# Designing a minibinder against a MarR family regulator

The target is a MarR family DNA-binding transcriptional regulator from Flexilinea flocculi: MKPDYFSITEKLNKLFLWHRISLYKIAHRSGLYQGQLPVLAFIQKNEGCTQKEVANQLGVSAASVASSTKRLQRAGMIRKKIDETNLRQNMLYLTEEGEKTTEKTCKMMDEFHLSFFQGFSENELELLGQFLDRMIHNVAGKDSSVDLFSLIHLEMKTEKEGKEKN

The starting design is a 70-residue minibinder: MKKKLTPEEVLQEKKAVRDEHRPRADLLSKNYKKAVASGDPFDRALMDMVRYNLLLSYDRRMAEVQERLA

Here is the predicted structure of the unmutated complex.
């Protein structure tokens, strides 16, 4: 009897795309441009932080942070206060509107994740995790235990080496 | 709008995109380890959003370069 690999692969593709679309729609409904929620969320937890601290934590260039915080300030989501100990930099704070938008958006993301796993028993989630781990191991071998963020870094190295030779 | 590129120029632009994104990925890998060590689900969720944005940026930039192939 023929295994239904193509049906399963199609479902994985749909799942990935719909998950991405759902997160994008949440950010968009909140009036946020792509990449703005991480900046707001960091400031919310670290009020009084600097643009340098944002850049270091989120791994984005100083120019990108400057552009993003300028947009957020114009949109009324953050305000800046000159750091009296270093006048070349500003301390960042959420406005009342910025706090409300950040909390609303984070709550919507939490609710999405709860609904995404709705209807699964604890045992079913454990089995699903084991099946996914097995598939990851089949393609990654010894790299299967690499954490998700390190995987992006590894993917960039692998793509560079493969494409340059071809 | 943008100038079309030869195959050699496409390779050079892809290298530039890769070189721009590599230090960002290295820094974020270190920050992810800190988020895991903290045990705070907020810190992990933040780093997941940042990972998604880095991947999206990299994919978009590579596609834009490839589309400029003459």
């Amino acid at each position: 009897m023929k295994p239904d690999y193509f049906s399963i692969t199609e479902k994985l593709n749909k799942l990935f795309l719909w998950h991405r679309i759902s997160l994008y729609k949440i950010a968009h409904r909140s009036g946020l441009y792509q990449g703005q929620l991480p900046v707001l969320a960091f400031i919310q937890k670290n009020e009084g932080c600097t643009q340098k601290e944002v850049a270091n934590q989120l791994g984005v260039s100083a120019a990108s942070v400057a552009s993003s915080t300028k947009r957020l300030q114009r949109a009324g989501m953050i305000r800046k206060k000159i750091d009296e100990t270093n006048l070349r930099q500003n301390m960042l704070y959420l406005t009342e509107e910025g706090e409300k938008t950040t909390e609303k958006t984070c709550k919507m993301m939490d609710e999405f994740h709860l609904s995404f796993f709705q209807g699964f028993s604890e045992n079913e989630l454990e089995l699903l995790g084991q099946f996914l781990d097995r598939m990851i191991h089949n393609v990654a071998g010894k790299d299967s235990s690499v954490d998700l963020f390190s995987l992006i870094h590894l993917e960039m190295k692998t793509e560079k080496e493969g494409k340059e030779k071809n | 709008m943008k100038k079309k590129l030869t195959p050699e120029e496409v390779l050079q632009e892809k290298k530039a995109v890769r070189d721009e994104h590599r230090p960002r990925a290295d820094l974020l890998s270190k920050n992810y380890k800190k988020a895991v060590a903290s045990g705070d689900p907020f810190d992990r969720a933040l780093m997941d959003m940042v990972r998604y944005n880095l991947l999206l940026s990299y994919d978009r930039r590579m596609a834009e370069v490839q589309e400029r192939l003459a």

The binder's two helices meet a largely nonpolar site around target P38, L58, F149 and I152. From there, binder helix 1 follows the target's C-terminal helix toward its charged end. Below, target residues are always labelled as such; all others are the binder's.

Every structure here, and every verdict on whether binding rises, falls or holds, is computed rather than measured.

## Along the two binder helices

Trial 1. If the binder carried H21F/D59E, would it bind more strongly?

Prediction: Yes, it would. On helix 1, H21 rests against target M156, whereas the more hydrophobic F21 meets target I152. On helix 2, D59 has no steady partner, but the longer E59 reaches target R20 to form a salt bridge. Either substitution could be responsible, and both enter the running best.

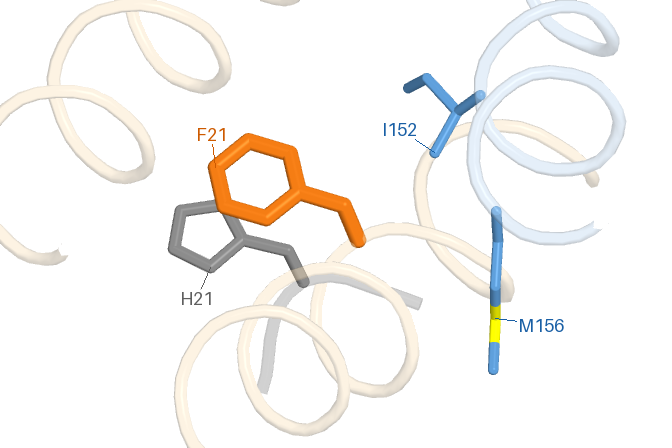
H21F beside target I152 and M156, with the old side chain gray, the new one orange and target residues blue. In every panel, a dashed line is a polar contact in that particular model; the text counts only contacts that most of the models share.

Trial 2. R22M/A45R: keep or toss, binding-wise?

Prediction: Keep; binding improves. R22 lies against target H153, and M22 extends that contact to target M156 and K157, plausibly because a flexible, uncharged chain suits this lysine-rich stretch. Where A45 has no lasting contact, R45 touches target C106 and forms a salt bridge with target D110. The pair carries forward.

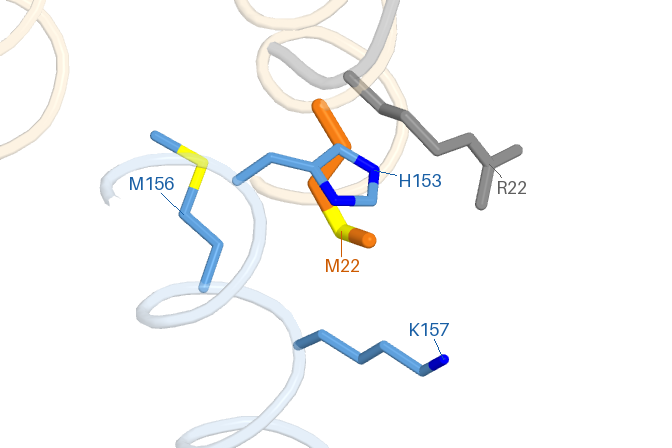
R22M with target H153, M156 and K157.

Trial 3. Is A25S/R45V an upgrade?

Prediction: No, a downgrade. Serine at 25 sits against target H153 just as alanine does, but V45 gives up arginine's contacts with target C106 and D110. The lost salt bridge is a likely cause, though serine may contribute. The running best stands.

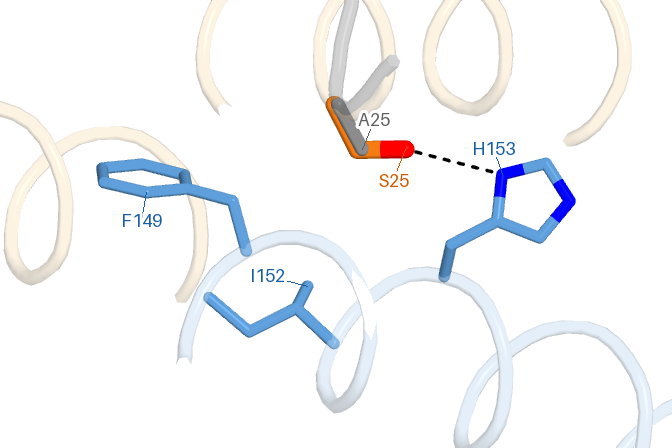
A25S with target F149, I152 and H153.

Trial 4. Would R45Y/L55I strengthen binding?

Prediction: No, it would weaken greatly. Y45 leans on target M109, but a neutral ring cannot replace arginine's charge pairing with target D110. Position 55 touches target I152 with either side chain, so suspicion falls mainly on 45. Neither substitution is kept.

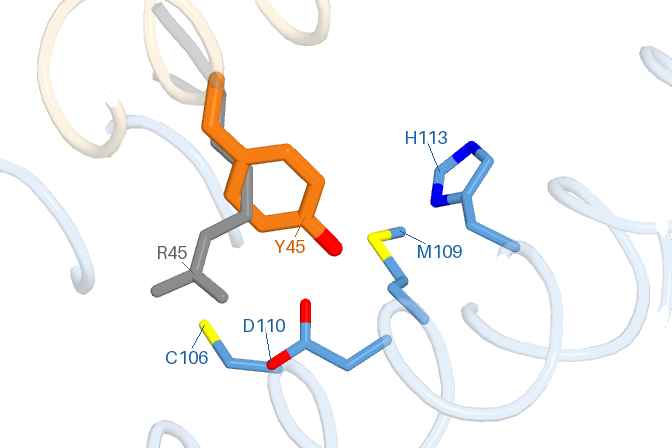
R45Y with target C106, M109, D110 and H113.

Trial 5. P23A: keep or toss?

Prediction: Keep; binding improves. Neither residue makes steady contact with the target, although R18 gains packing against target M156. Proline lacks the backbone NH needed for helical hydrogen bonding, so alanine may help by making helix 1 more regular. A23 joins the running best.

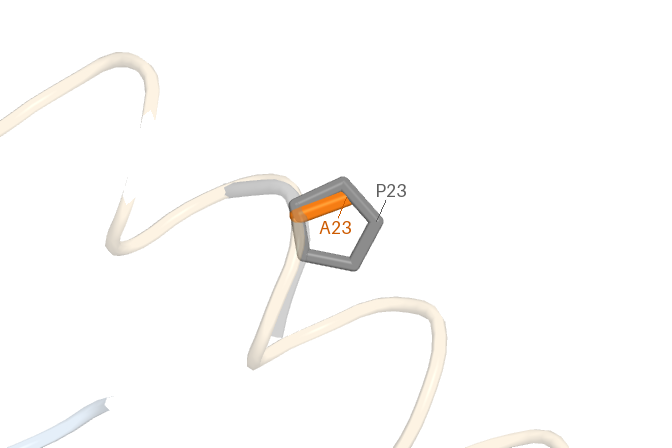
P23A, with no target residue near enough to draw.

## The central patch and its flanks

Trial 6. Is L11F/S29A/V50S an upgrade?

Prediction: No, a large downgrade. V50 nestles against target L58 and F149, while the small, polar S50 only grazes target P38 and L58. A29 lacks the hydroxyl through which serine hydrogen-bonds to target D147 and S150. F11 loses just a faint contact with target N166. The losses at 29 and 50 look most costly, and all three substitutions are dropped.

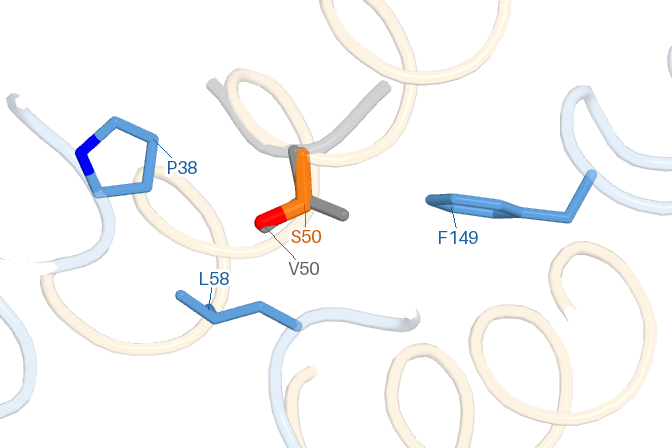
V50S with target P38, L58 and F149.

Trial 7. If the binder carried R18D/R45Y/R51Q, would binding get stronger?

Prediction: No, it would weaken sharply. R18 lies along target M156, E159 and K160, forming a salt bridge with the glutamate; the short D18 scarcely reaches target K160. Y45 again trades the bridge to target D110 for contact with target M109. Q51 preserves arginine's packing against target L148 and F149, which points toward 18 and 45 as the causes. The running best is unchanged.

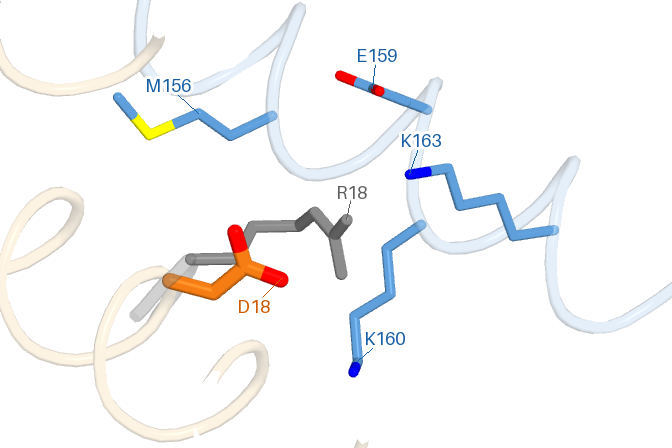
R18D with target M156, E159, K160 and K163.

Trial 8. F42Y/L55I: keep or toss, binding-wise?

Prediction: Either; binding is about the same. Y42 retains phenylalanine's contacts with target A41 and K45 and adds hydrogen bonds to target Q44 and the backbone of target A41, perhaps merely replacing bonds to water. I55 still meets target I152, and its tolerance here suggests that R45Y drives the loss in trial 4. The running best retains F42 and L55.

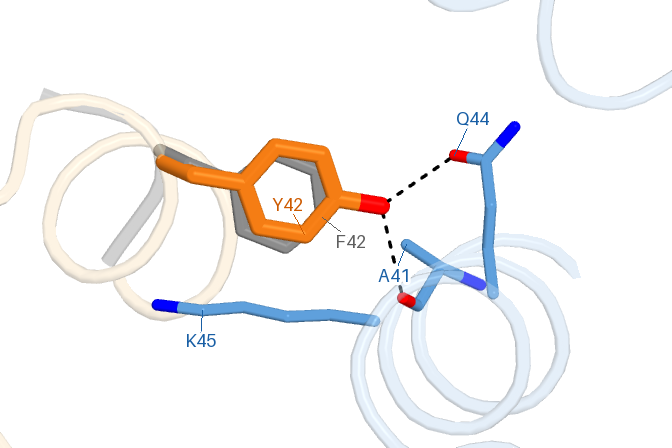
Binder F42Y with target A41, Q44 and K45.

## The target's C-terminal helix and the core

Trial 9. Is K14Q/K15L/R18L an upgrade?

Prediction: Yes, an upgrade. K14 has no steady partner, while K15 and R18 sit near the like charges of target K160 and K163, respectively. Now Q14 hydrogen-bonds to target K163, and L15 touches target E164. L18 loses the salt bridge to target E159 but packs along target M156, E159, K160 and K163. Less repulsion and added packing probably outweigh that loss. All three carry forward together.

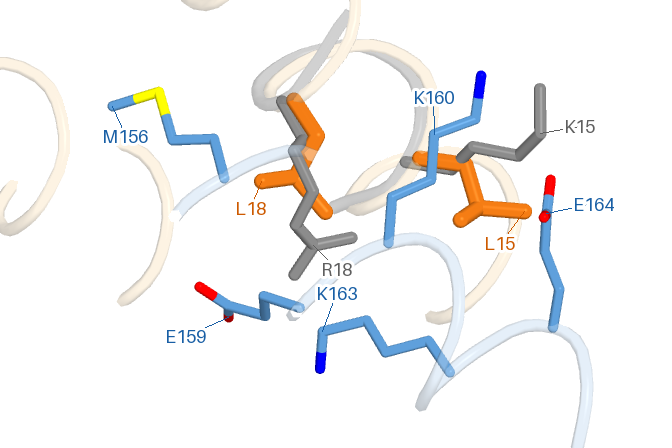
R18L and K15L with target M156, E159, K160, K163 and E164.

Trial 10. Would L54R/L56Q make binding stronger?

Prediction: No, far weaker. In the running best, L54 packs against target F149 and I152, and L56 against target Q34. The variant cannot be placed reliably on the target, so its contacts are unknown. Pushing a charge into the nonpolar patch is one plausible cause. Both leucines stay.

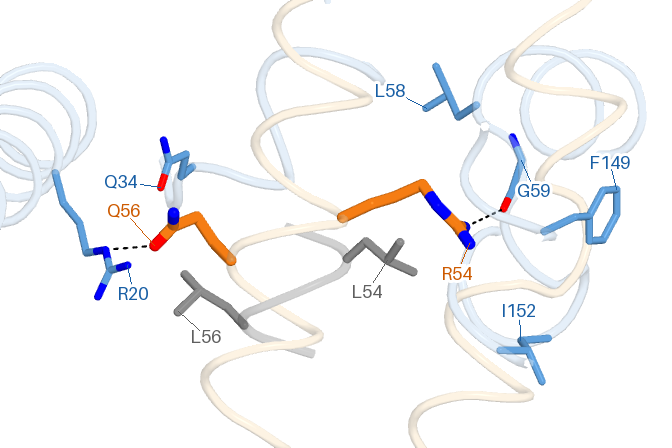
L54R and L56Q with target R20, Q34, L58, G59, F149 and I152.

Trial 11. R24S/L28W/M62E: keep or toss?

Prediction: Toss; binding worsens greatly. R24 hydrogen-bonds to the backbone of target G59, L28 fits among target L58, G59 and F149, and M62 only brushes target E159 and K163. Serine may be too short and tryptophan too bulky, but the modelled complex is too uncertain to tell.

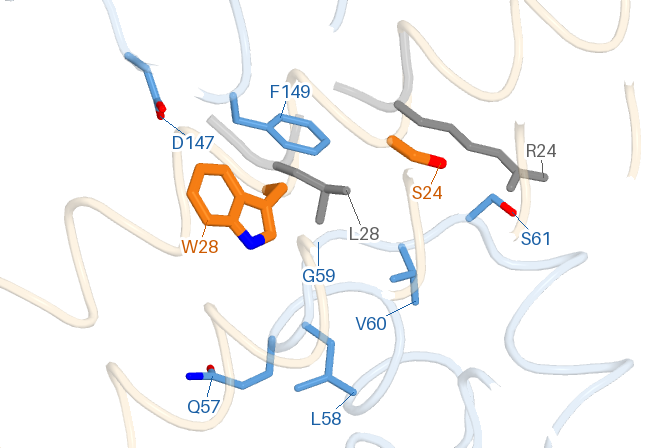
L28W and R24S with target Q57, L58, G59, V60, S61, D147 and F149.

## Around the turn between the binder helices

Trial 12. Is K30E an upgrade?

Prediction: No, more of a sidegrade. Neither lysine nor glutamate engages the target steadily, which may be why reversing the charge matters so little. K30 stays.

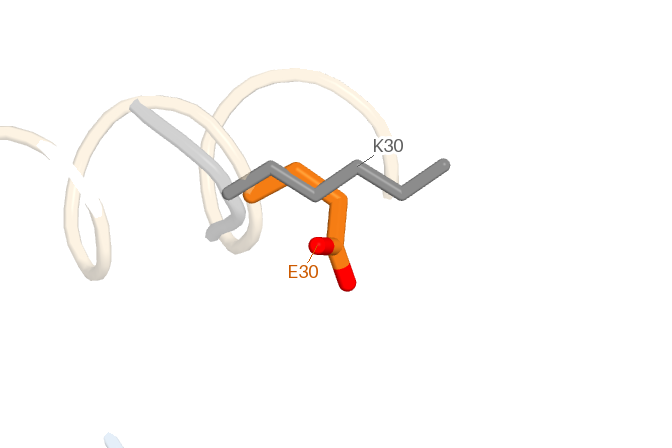
K30E, with no target residue close enough to show.

Trial 13. If the binder carried D26S/L46I, would it bind more tightly?

Prediction: No, much more weakly. D26 rests on target H153, and L46 on target P38, F42 and Q57. No dependable arrangement emerges for the variant, so contacts cannot explain the loss. Isoleucine branches closer to the backbone and may fit poorly, but S26 could also be responsible. Both are discarded.

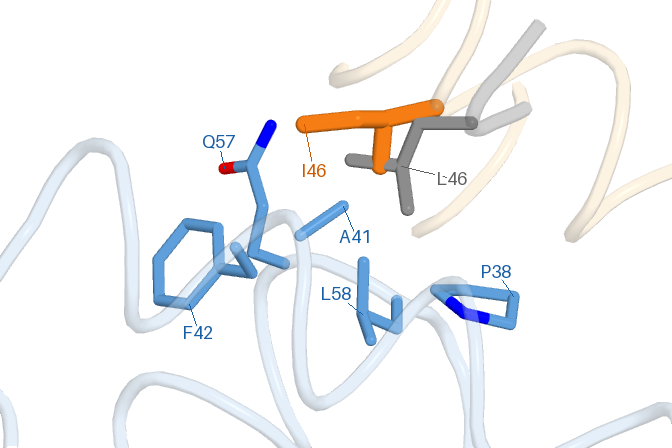
L46I with target P38, A41, F42, Q57 and L58.

## The lysine-bearing edges of the site

Trial 14. Q14E: keep or toss, binding-wise?

Prediction: Either; binding is essentially unaffected. The hydrogen bond to target K163 becomes a salt bridge, and packing there persists. Water may screen the charges enough to cancel any advantage. The running best keeps Q14.

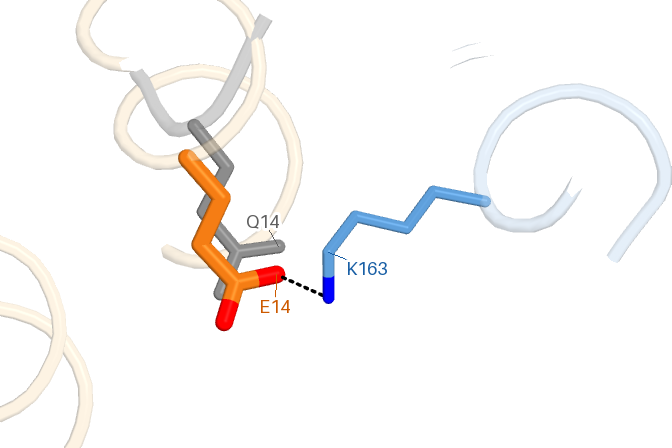
Q14E with target K163.

Trial 15. Is F42L an upgrade?

Prediction: No, a sidegrade. Binder F42 lies against target A41 and K45, whereas leucine only skims the lysine. R51 also loses contact with target I152. The aromatic ring appears dispensable, though F42 remains in the running best.

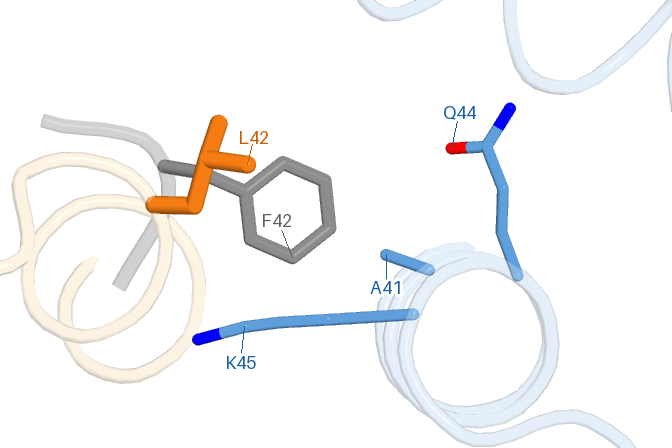
Binder F42L with target A41, Q44 and K45.

Trial 16. Would M22D/D48V strengthen binding?

Prediction: No, it would weaken greatly. D22 still touches target H153 and adds a hydrogen bond to it, but loses methionine's reach to target M156 and K157. Position 48 has no steady target partner with either residue. Lost packing at 22 is a likely cause, although V48 could disturb the binder's own fold. Neither is kept.

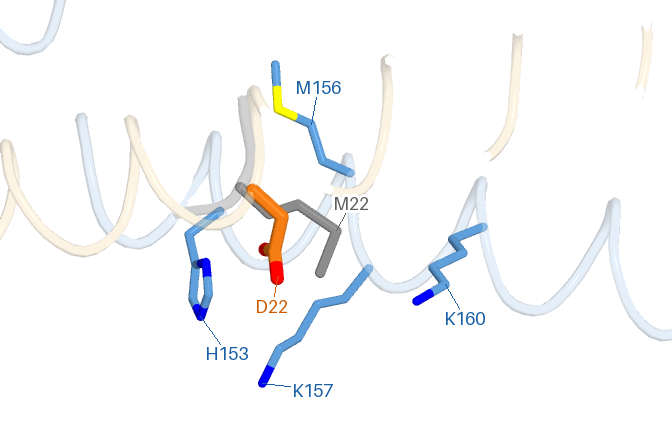
M22D with target H153, M156, K157 and K160.

## The whole interface

The overall best design carries K14Q/K15L/R18L/H21F/R22M/P23A/A45R/D59E. It is predicted to bind far better than the starting design, and its interface is modelled with confidence.

Its sequence is: MKKKLTPEEVLQEQLAVLDEFMARADLLSKNYKKAVASGDPFDRRLMDMVRYNLLLSYERRMAEVQERLA

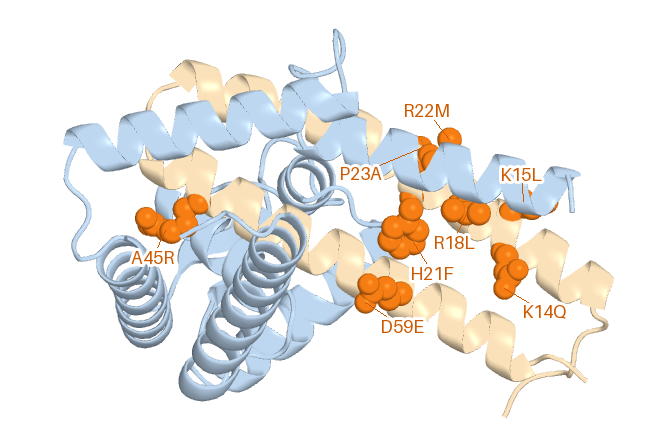
The final complex, with the target pale blue, the binder pale orange and side chains that differ from the start as orange spheres.

What does this target want? Most substitutions come in groups, so the roles of single positions are largely inferred. At the core, the predictions favor aliphatic side chains, L28, L46, V50 and L54, over the patch formed by target P38, L58, F149 and I152. Along the target's C-terminal helix, they favor hydrophobic L15, L18, F21 and M22, with alanine rather than proline at 23.

Around this packing, the favored designs keep polar anchors: R45 to target D110, S29 to target D147 and S150, and R24 to the backbone of target G59. Positions 14, 30, 42 and 55 appear to allow some variation.

The predictions argue against polar, charged or reshaped side chains in the core, short acidic residues at 18 and 22, clustered positive charge facing target K160 and K163, and giving up the arginine at 45.